The binder covers a surface of the Mycobacterium TPM domain-containing protein where a strand rich in aromatic residues and valines lies between helices. Such a strand offers side chains to pack against and backbone groups for hydrogen bonds.

Target sequence: MLSPDERREVERALAALRDGRGIRLWVVYVKDFGGLKPFRWAEDTMRANGFGETDAILAVATEDRTFSFRVPGAAINGTGIDVETIRRDGIGPAVARREWPRAAIAAARGLNMTPG

Starting nanobody sequence: QVQLQESGGGLVQAGGSLRLSCTYSGQRSNSNIMGWFRQAPGKERETVATINIRSGSTQYADAVKGRFTISRDNAKDTVYLEMNSLKPEDTAVYYCASEIGLTTGPSLWNWGQGTQVTVSS

Co-folded model of the target and the binder:
């Protein structure tokens, strides 16, 4: 799935996000969402794992090339970050091309942007 | 998602033994990792033991090493936790868990409903 170097690059981006904005981004890869809509799967998973107001998830179904990117409003309130832009311009293209580490990095770096 | 059913909890005297069982069914994730966790009142849920159900490789929390054994029976789709030399501080709700997918950070889990273990002095 991810090489050791790719995993380290993703982990660095996740750590930078936590340090910069206090957001824990959980990245998970599954084969498929078991017949659930991506949104439903992600919400069920967040609830089952006790996600708080600063916990976000990127769930990727690698066989279907679909994803759900869920970011609590409280985590980005007042930042100017546009989650739909991150999904459309970063995550979606990477998932469509099966570039799994790039999808995670796009999510993490998108949330860690400093509007200029 | 996988369905998990724990059994085998109960009341036992300090120094006693219990065996917990977890049967699993339904669609499993890509991960082969299953485990037992526990949560005492007012405390956070903590890992007790994990097992890779394909390789048989195990890991244990320090507090239970030498006293607890995690094992599997793949023919029965079951994971066990053999608990010996039980202490009052082992009192908790014990949860079976199955790892969800492959993660790049901390693990996410599917959880069973839990089984109570109470160790009296």
């Amino acid at each position: 799935m991810l090489s050791p170097d790719e995993r380290r690059e993703v982990e660095r981006a996740l750590a930078a996000l936590r340090d910069g904005r206090g957001i824990r981004l959980w990245v998970v890869y599954v084969k498929d969402f078991g017949g659930l809509k991506p949104f439903r799967w992600a919400e069920d998973t967040m609830r089952a794992n006790g996600f708080g107001e600063t916990d976000a998830i990127l769930a990727v179904a690698t066989e279907d090339r679909t994803f759900s990117f869920r970011v609590p409003g409280a985590a980005i309130n007042g930042t100017g970050i546009d989650v739909e832009t991150i999904r459309r311009d970063g995550i979606g293209p990477a998932v469509a091309r099966r570039e799994w580490p790039r999808a995670a990095i796009a999510a993490a770096r998108g949330l860690n942007m400093t509007p200029g | 998602q996988v369905q998990l059913q724990e059994s085998g909890g109960g009341l036992v005297q300090a120094g006693g033994s219990l065996r917990l069982s977890c049967t699993y069914s339904g669609q499993r994730s890509n991960s082969n990792i299953m485990g037992w966790f526990r949560q005492a009142p007012g405390k956070e849920r903590e890992t007790v033991a994990t097992i890779n159900i394909r390789s048989g490789s195990t890991q244990y929390a320090d507090a239970v090493k030498g006293r607890f054994t995690i094992s599997r029976d793949n023919a029965k789709d079951t994971v066990y936790l053999e608990m010996n030399s039980l202490k009052p501080e082992d009192t908790a709700v014990y949860y079976c868990a199955s790892e969800i997918g492959l993660t790049t950070g901390p693990s996410l889990w599917n959880w069973g409903q839990g089984t109570q273990v109470t160790v009296s002095s």

All structures and effects on binding described here come from prediction, with no laboratory measurement behind them. Numbering runs sequentially along each chain, without an antibody scheme. At the start, the binder's CDR3 loop lies along target W26 to Y29 and reaches target W41, N49 and F51. Mutations are always in the binder, and each design is built on and compared with the reference, the best sequence so far.

The first design changes T to P at position 104 and L to N at position 108. T104 grazes target V10, E11, L14 and V27, while L108 rests on target W26, N49 and F51. The calculation strongly disfavors the pair. No reliable pose emerges, perhaps because proline removes a backbone NH near the target strand and asparagine puts a polar group against aromatic rings.

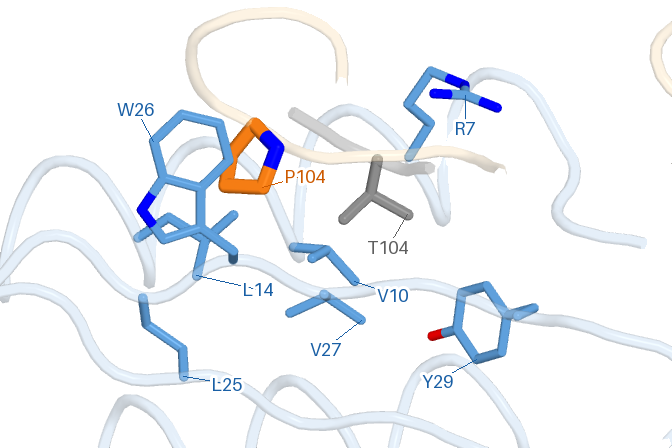
T to P at position 104 is overlaid on the earlier pose near target V10, L14 and V27, with the old side chain gray, the new orange and target residues blue. Dashes in these pictures mark polar contacts in a single prediction; the text follows the consensus of the predictions, so the two can differ.

Next come N to I at position 30, in CDR1, and T to I at position 104. N30 only brushes target K31, and T104 is similarly loose. This design is strongly favored and becomes the reference. I30 packs against target K31, while I104 nestles among target R7, V10, L14, V27 and Y29 and forms a backbone hydrogen bond with V27. Filling this largely nonpolar groove probably anchors the loop, though either mutation may contribute.

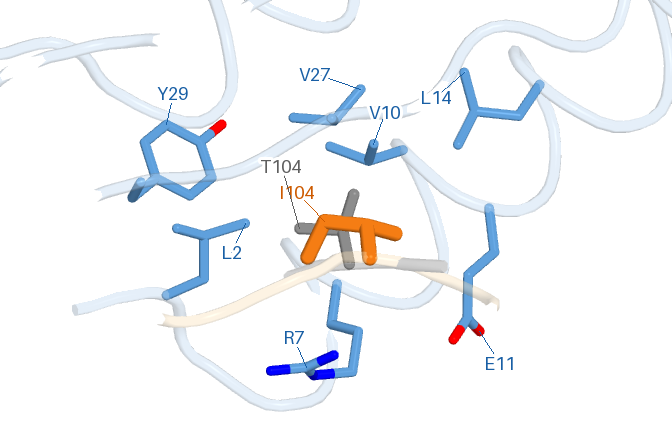
T to I at position 104, with target R7, V10, L14, V27 and Y29.

With both isoleucines carried forward, G goes to A at position 101 and L to I at position 102. G101 skims target V28 to V30; L102 touches target M1 and Y29 and pairs with the Y29 backbone. The result is heavily disfavored. The backbone bond survives, but neither I102 nor I104 packs against target Y29. An added methyl and a branch nearer the backbone may crowd the loop.

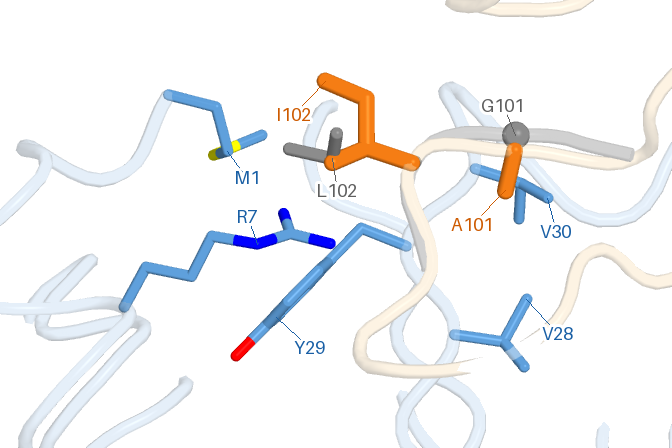
G to A at position 101 and L to I at position 102, with target M1, V28 and Y29.

Another design takes T to S at position 103 and L to S at position 108. T103 leans on target V28 and its backbone bonds to target R7; L108 covers target W26, V28, N49 and F51. The two serines are strongly disfavored. The binder cannot be placed with confidence, plausibly because so much nonpolar surface is removed.

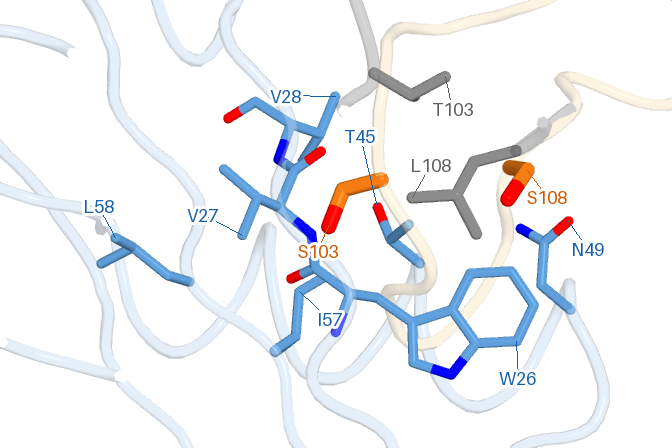
T to S at position 103 and L to S at position 108, overlaid on the earlier pose near target W26, V28 and N49.

I to Q at position 30 is paired with T to Y at position 103, replacing side chains that touch target K31 and V28 respectively. The calculation disfavors this design. Q30 still meets target K31, but Y103 leaves target V28 and I104 loses target Y29, suggesting that the large ring disturbs the loop's fit.

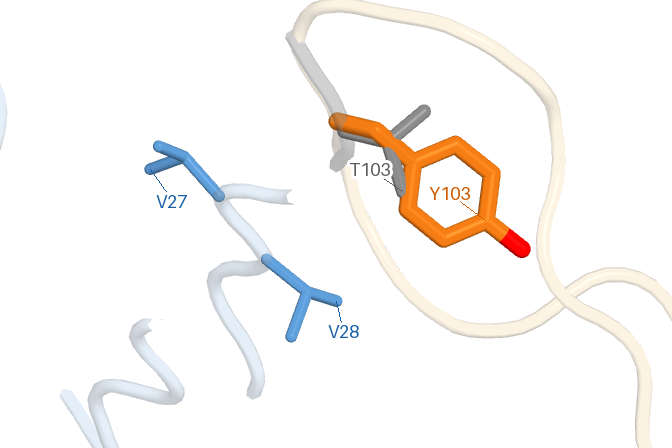
T to Y at position 103, beside target V27 and V28.

The mutations I to M at position 104 and P to I at position 106 alter the residue in the groove and one resting on target W26. They are disfavored. I106 keeps that contact, but M104 moves to target L14, A15 and R18 and gives up the backbone bond to target V27. The bond from T103 to target R7 also goes, so the loop appears to have slipped.

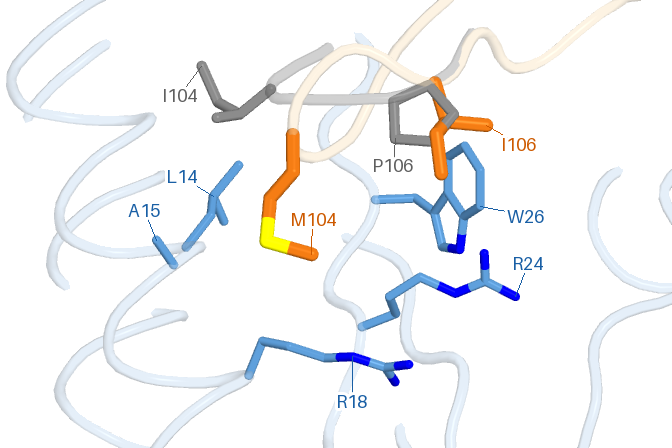
I to M at position 104 and P to I at position 106, with the old binder overlaid on the new pose near target L14, R18 and W26.

I to M at position 104 now comes with S to R at position 107. I104 fills the groove, whereas S107 hardly reaches target W26. The calculation disfavors the combination. M104 contacts target L2, R7, V10 and V27 with its backbone bond intact, and R107 stays peripheral. The contacts explain little, though methionine's flexibility may carry a cost.

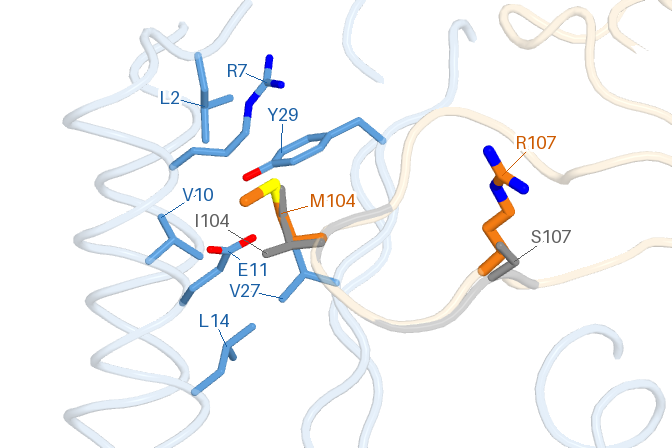
I to M at position 104 and S to R at position 107, with target L2, R7, V10 and V27.

The next design has I to Y at position 100 and T to I at position 103. I100 sits against target W41, and T103 contacts target R7 and V28. It is disfavored by a wide margin. Y100 adds target T45, but I103 lacks the bond to target R7, and I104 stops packing against target V27 and Y29. The local gain seems to be outweighed by a looser fit in the groove.

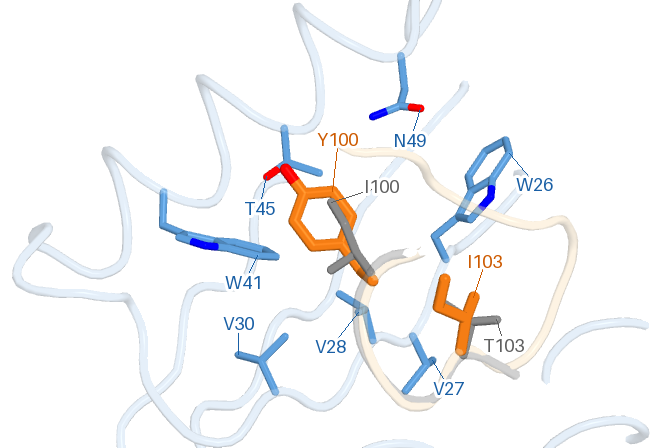
I to Y at position 100 and T to I at position 103, with target V28, W41 and T45.

T to S at position 103 is combined with L to F at position 108. Both old residues touch target V28, and L108 also meets target W26, N49 and F51. The calculation strongly disfavors the design and finds no dependable pose. Phenylalanine may be too bulky here, but S103, present in an earlier poor design too, could equally be responsible.

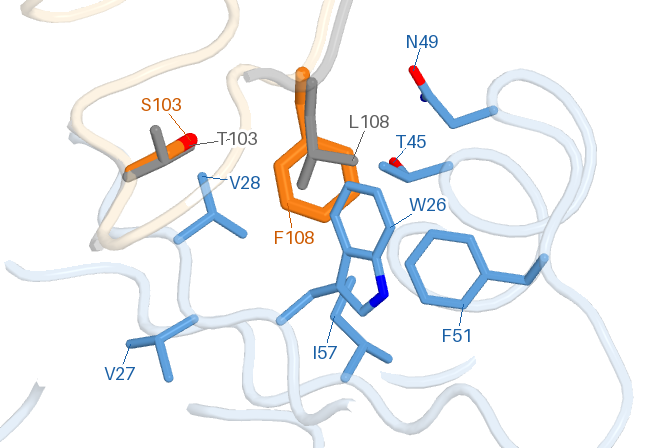
T to S at position 103 and L to F at position 108, with target W26, V28, N49 and F51.

I to T at position 104 restores the starting residue at the groove, while P to G at position 106 removes the ring lying on target W26. This pair is disfavored. The pose shifts: T104 makes only glancing contacts, G106 has no steady partner, and the L102 backbone pairs with target V27 in place of Y29. A more polar, more flexible loop probably slides along the strand.

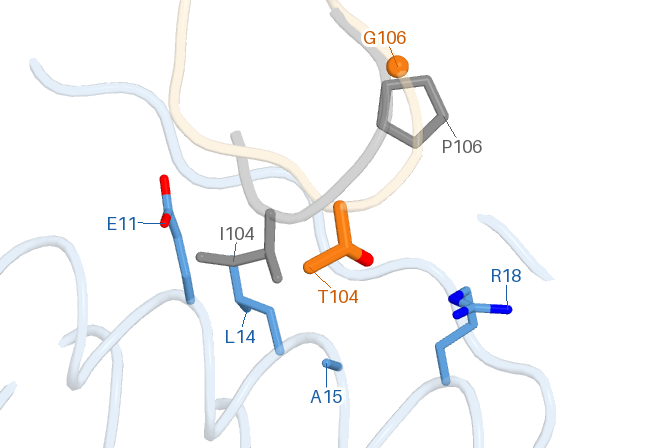
I to T at position 104 and P to G at position 106, with the old binder overlaid on the new pose near target L14, A15 and R18.

G to S at position 101 accompanies I to V at position 104. G101 lies lightly over target V28 to V30, and I104 spans the groove. The calculation disfavors the change. V104 sits against target E11 and L14, and the backbone bonds to target V27 and Y29 both disappear. A side chain at 101 may hinder strand pairing, although the shorter valine could also matter.

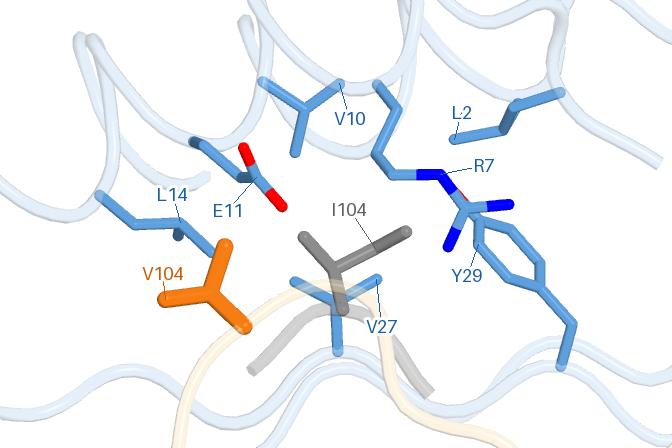
I to V at position 104, with target V10, E11, L14 and V27.

The following design carries T to I at position 103 and I to E at position 104, changing the residues on target V28 and in the groove. It is strongly disfavored. I103 takes over the groove and the bond to target V27, while G101 replaces L102 in pairing with target Y29. E104 forms a salt bridge with target R18 but lies near the like charge of target E11. The loop apparently slips by one residue to keep the groove's occupant nonpolar.

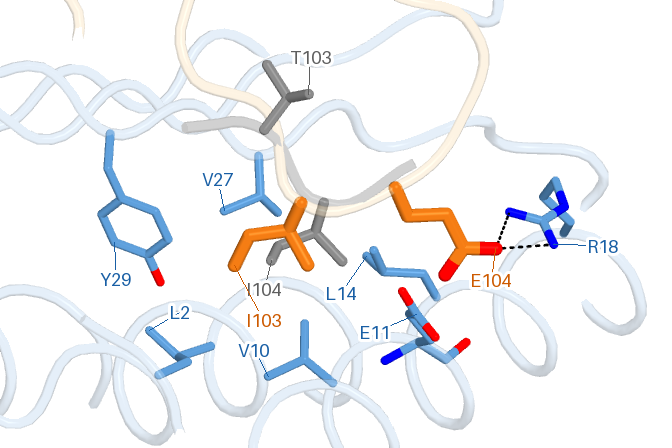
T to I at position 103 and I to E at position 104, with target V10, E11, R18 and V27.

Two tyrosines enter with T to Y at position 103 and S to Y at position 107. T103 contacts target R7 and V28, and S107 grazes target W26. The calculation heavily disfavors them. With no trustworthy pose, excess bulk in the loop is only a guess at the cause.

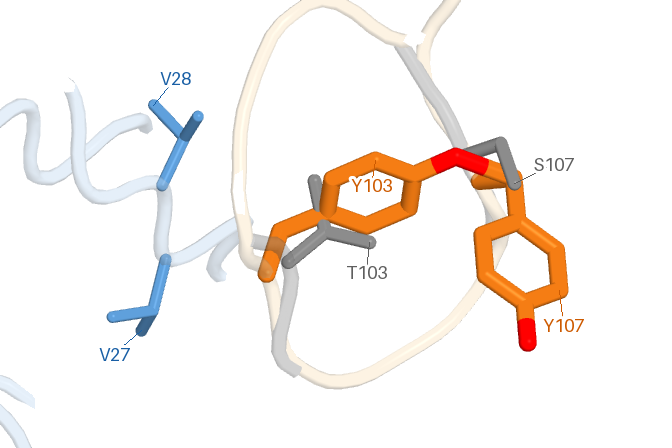
T to Y at position 103 and S to Y at position 107, with target V27 and V28.

T to N at position 103 is tried with I to V at position 104. T103 touches target R7 and V28, and I104 reaches across target R7, V10, L14, V27 and Y29. The design is favored, and both mutations pass into the reference. N103 keeps the backbone bond to target R7, and V104 packs against target V10 and V27, still paired with the strand. Reduced packing does not explain the gain. Since V104 fared worse alongside S101 and T103, its neighbors seem to matter, and asparagine may suit the loop's bend.

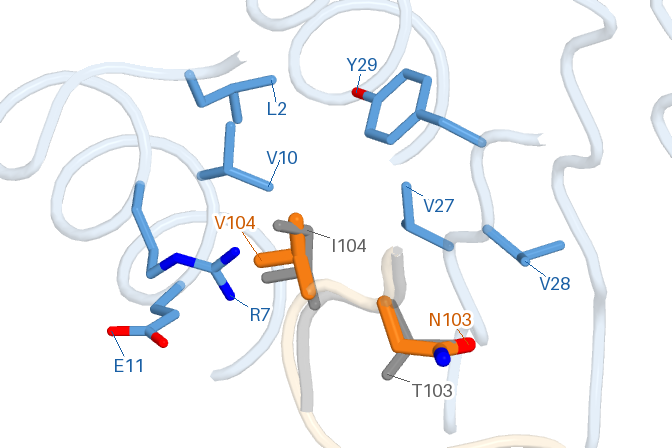
T to N at position 103 and I to V at position 104, with target R7, V10 and V27.

On this reference, I goes to F at position 100 and L to E at position 102. I100 touches target W41, and L102 touches target M1 while pairing with target Y29. The calculation disfavors the result. F100 adds target T45, and E102 gains a salt bridge to target R7 and a hydrogen bond to the target M1 backbone. These may not repay the cost of stripping water from a charge, or the ring at 100 may fit poorly.

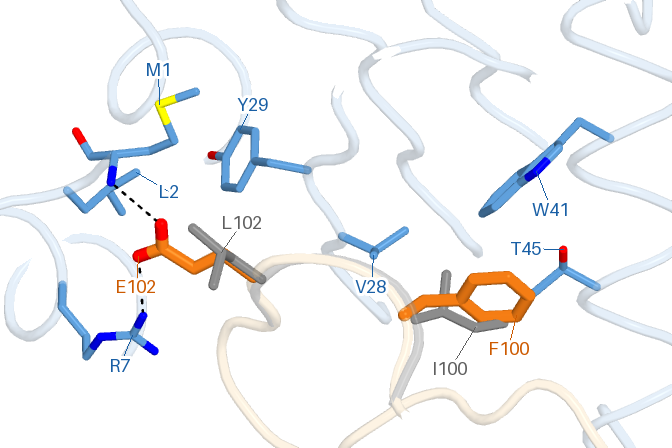
I to F at position 100 and L to E at position 102, with target M1, R7, W41 and T45.

G to S at position 101 and S to F at position 107 enlarge two residues that only skim the target strand, at V28 to V30 and at W26. The design is strongly disfavored. Its pose is uncertain, but the result fits the idea that the loop needs glycine at 101, without excluding harm from F107.

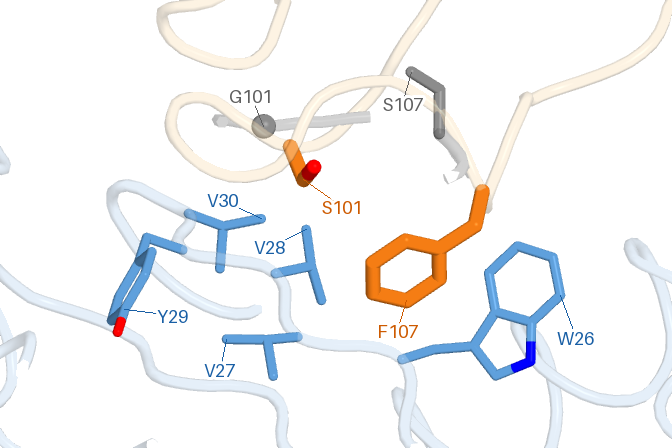
G to S at position 101 and S to F at position 107, overlaid on the earlier pose along target W26 to V30.

G to E at position 101 joins P to T at position 106. G101 lies beside target V28 to V30, and P106 rests on target W26. The calculation disfavors this by a large margin and gives no convincing placement. Losing both glycine's freedom and proline's rigidity plausibly changes the loop's shape.

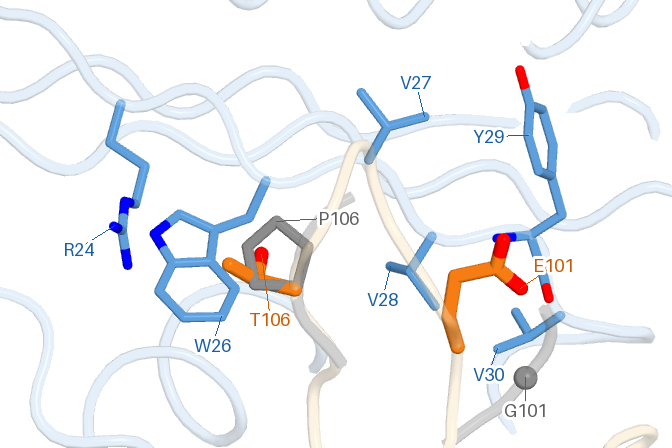
G to E at position 101 and P to T at position 106, overlaid on the earlier pose near target W26, V28 and Y29.

I to F at position 30 comes with L to F at position 102. In this reference I30 only brushes target Y29 and K31, while L102 touches target M1 and pairs with the Y29 backbone. The design is favored and becomes the reference. F30 spreads over target M1, Y29, V30 and K31, and F102 packs against target L2 and Y29 with its backbone bond preserved. Binder S29 also gains contact with target V30 and K31, including a hydrogen bond to the K31 backbone. The rings probably cover this end of the strand more fully, though their contributions cannot be separated.

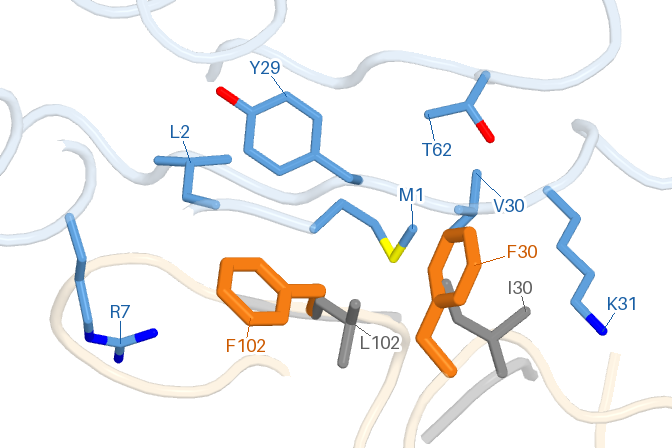
I to F at position 30 and L to F at position 102, with target M1, L2, Y29 and K31.

That design is the best overall, strongly favored over the start and with a confidently predicted interface. It differs from the start by N to F at position 30, L to F at position 102, T to N at position 103 and T to V at position 104.

Final sequence: QVQLQESGGGLVQAGGSLRLSCTYSGQRSFSNIMGWFRQAPGKERETVATINIRSGSTQYADAVKGRFTISRDNAKDTVYLEMNSLKPEDTAVYYCASEIGFNVGPSLWNWGQGTQVTVSS

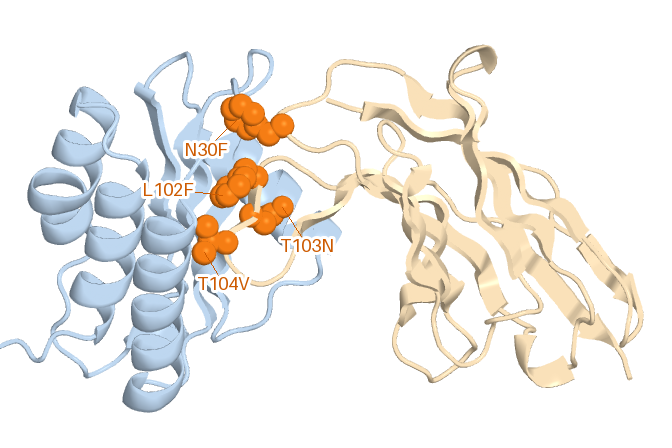
The whole final complex, with the target pale blue, the binder pale orange and side chains that differ from the start as orange spheres.

Against this target, the predictions favor a CDR3 that pairs with the exposed strand, through backbone bonds from binder 102 to target Y29 and from binder 104 to target V27. Position 104 does best with a branched nonpolar side chain in the groove by target V10: isoleucine, or valine alongside N103, whose backbone bonds to target R7. Phenylalanines at 30 and 102 are favored together around target Y29. The best design also keeps I100 on target W41, P106 on target W26 and L108 in the patch around target W26 and F51, while binder W109 and W111 hydrogen bond to target N49 and A48.

The predictions disfavor designs that give position 101 a side chain, replace P106 or L108, put rings at 100 or 103, enlarge S107, or place methionine, proline or a polar residue at 104. Because these mutations all come in pairs, each warning is an inference. Designs with glutamate at 102 or 104 are disfavored despite new salt bridges, so the better route to predicted binding appears to be nonpolar packing that keeps the backbone pairing in register.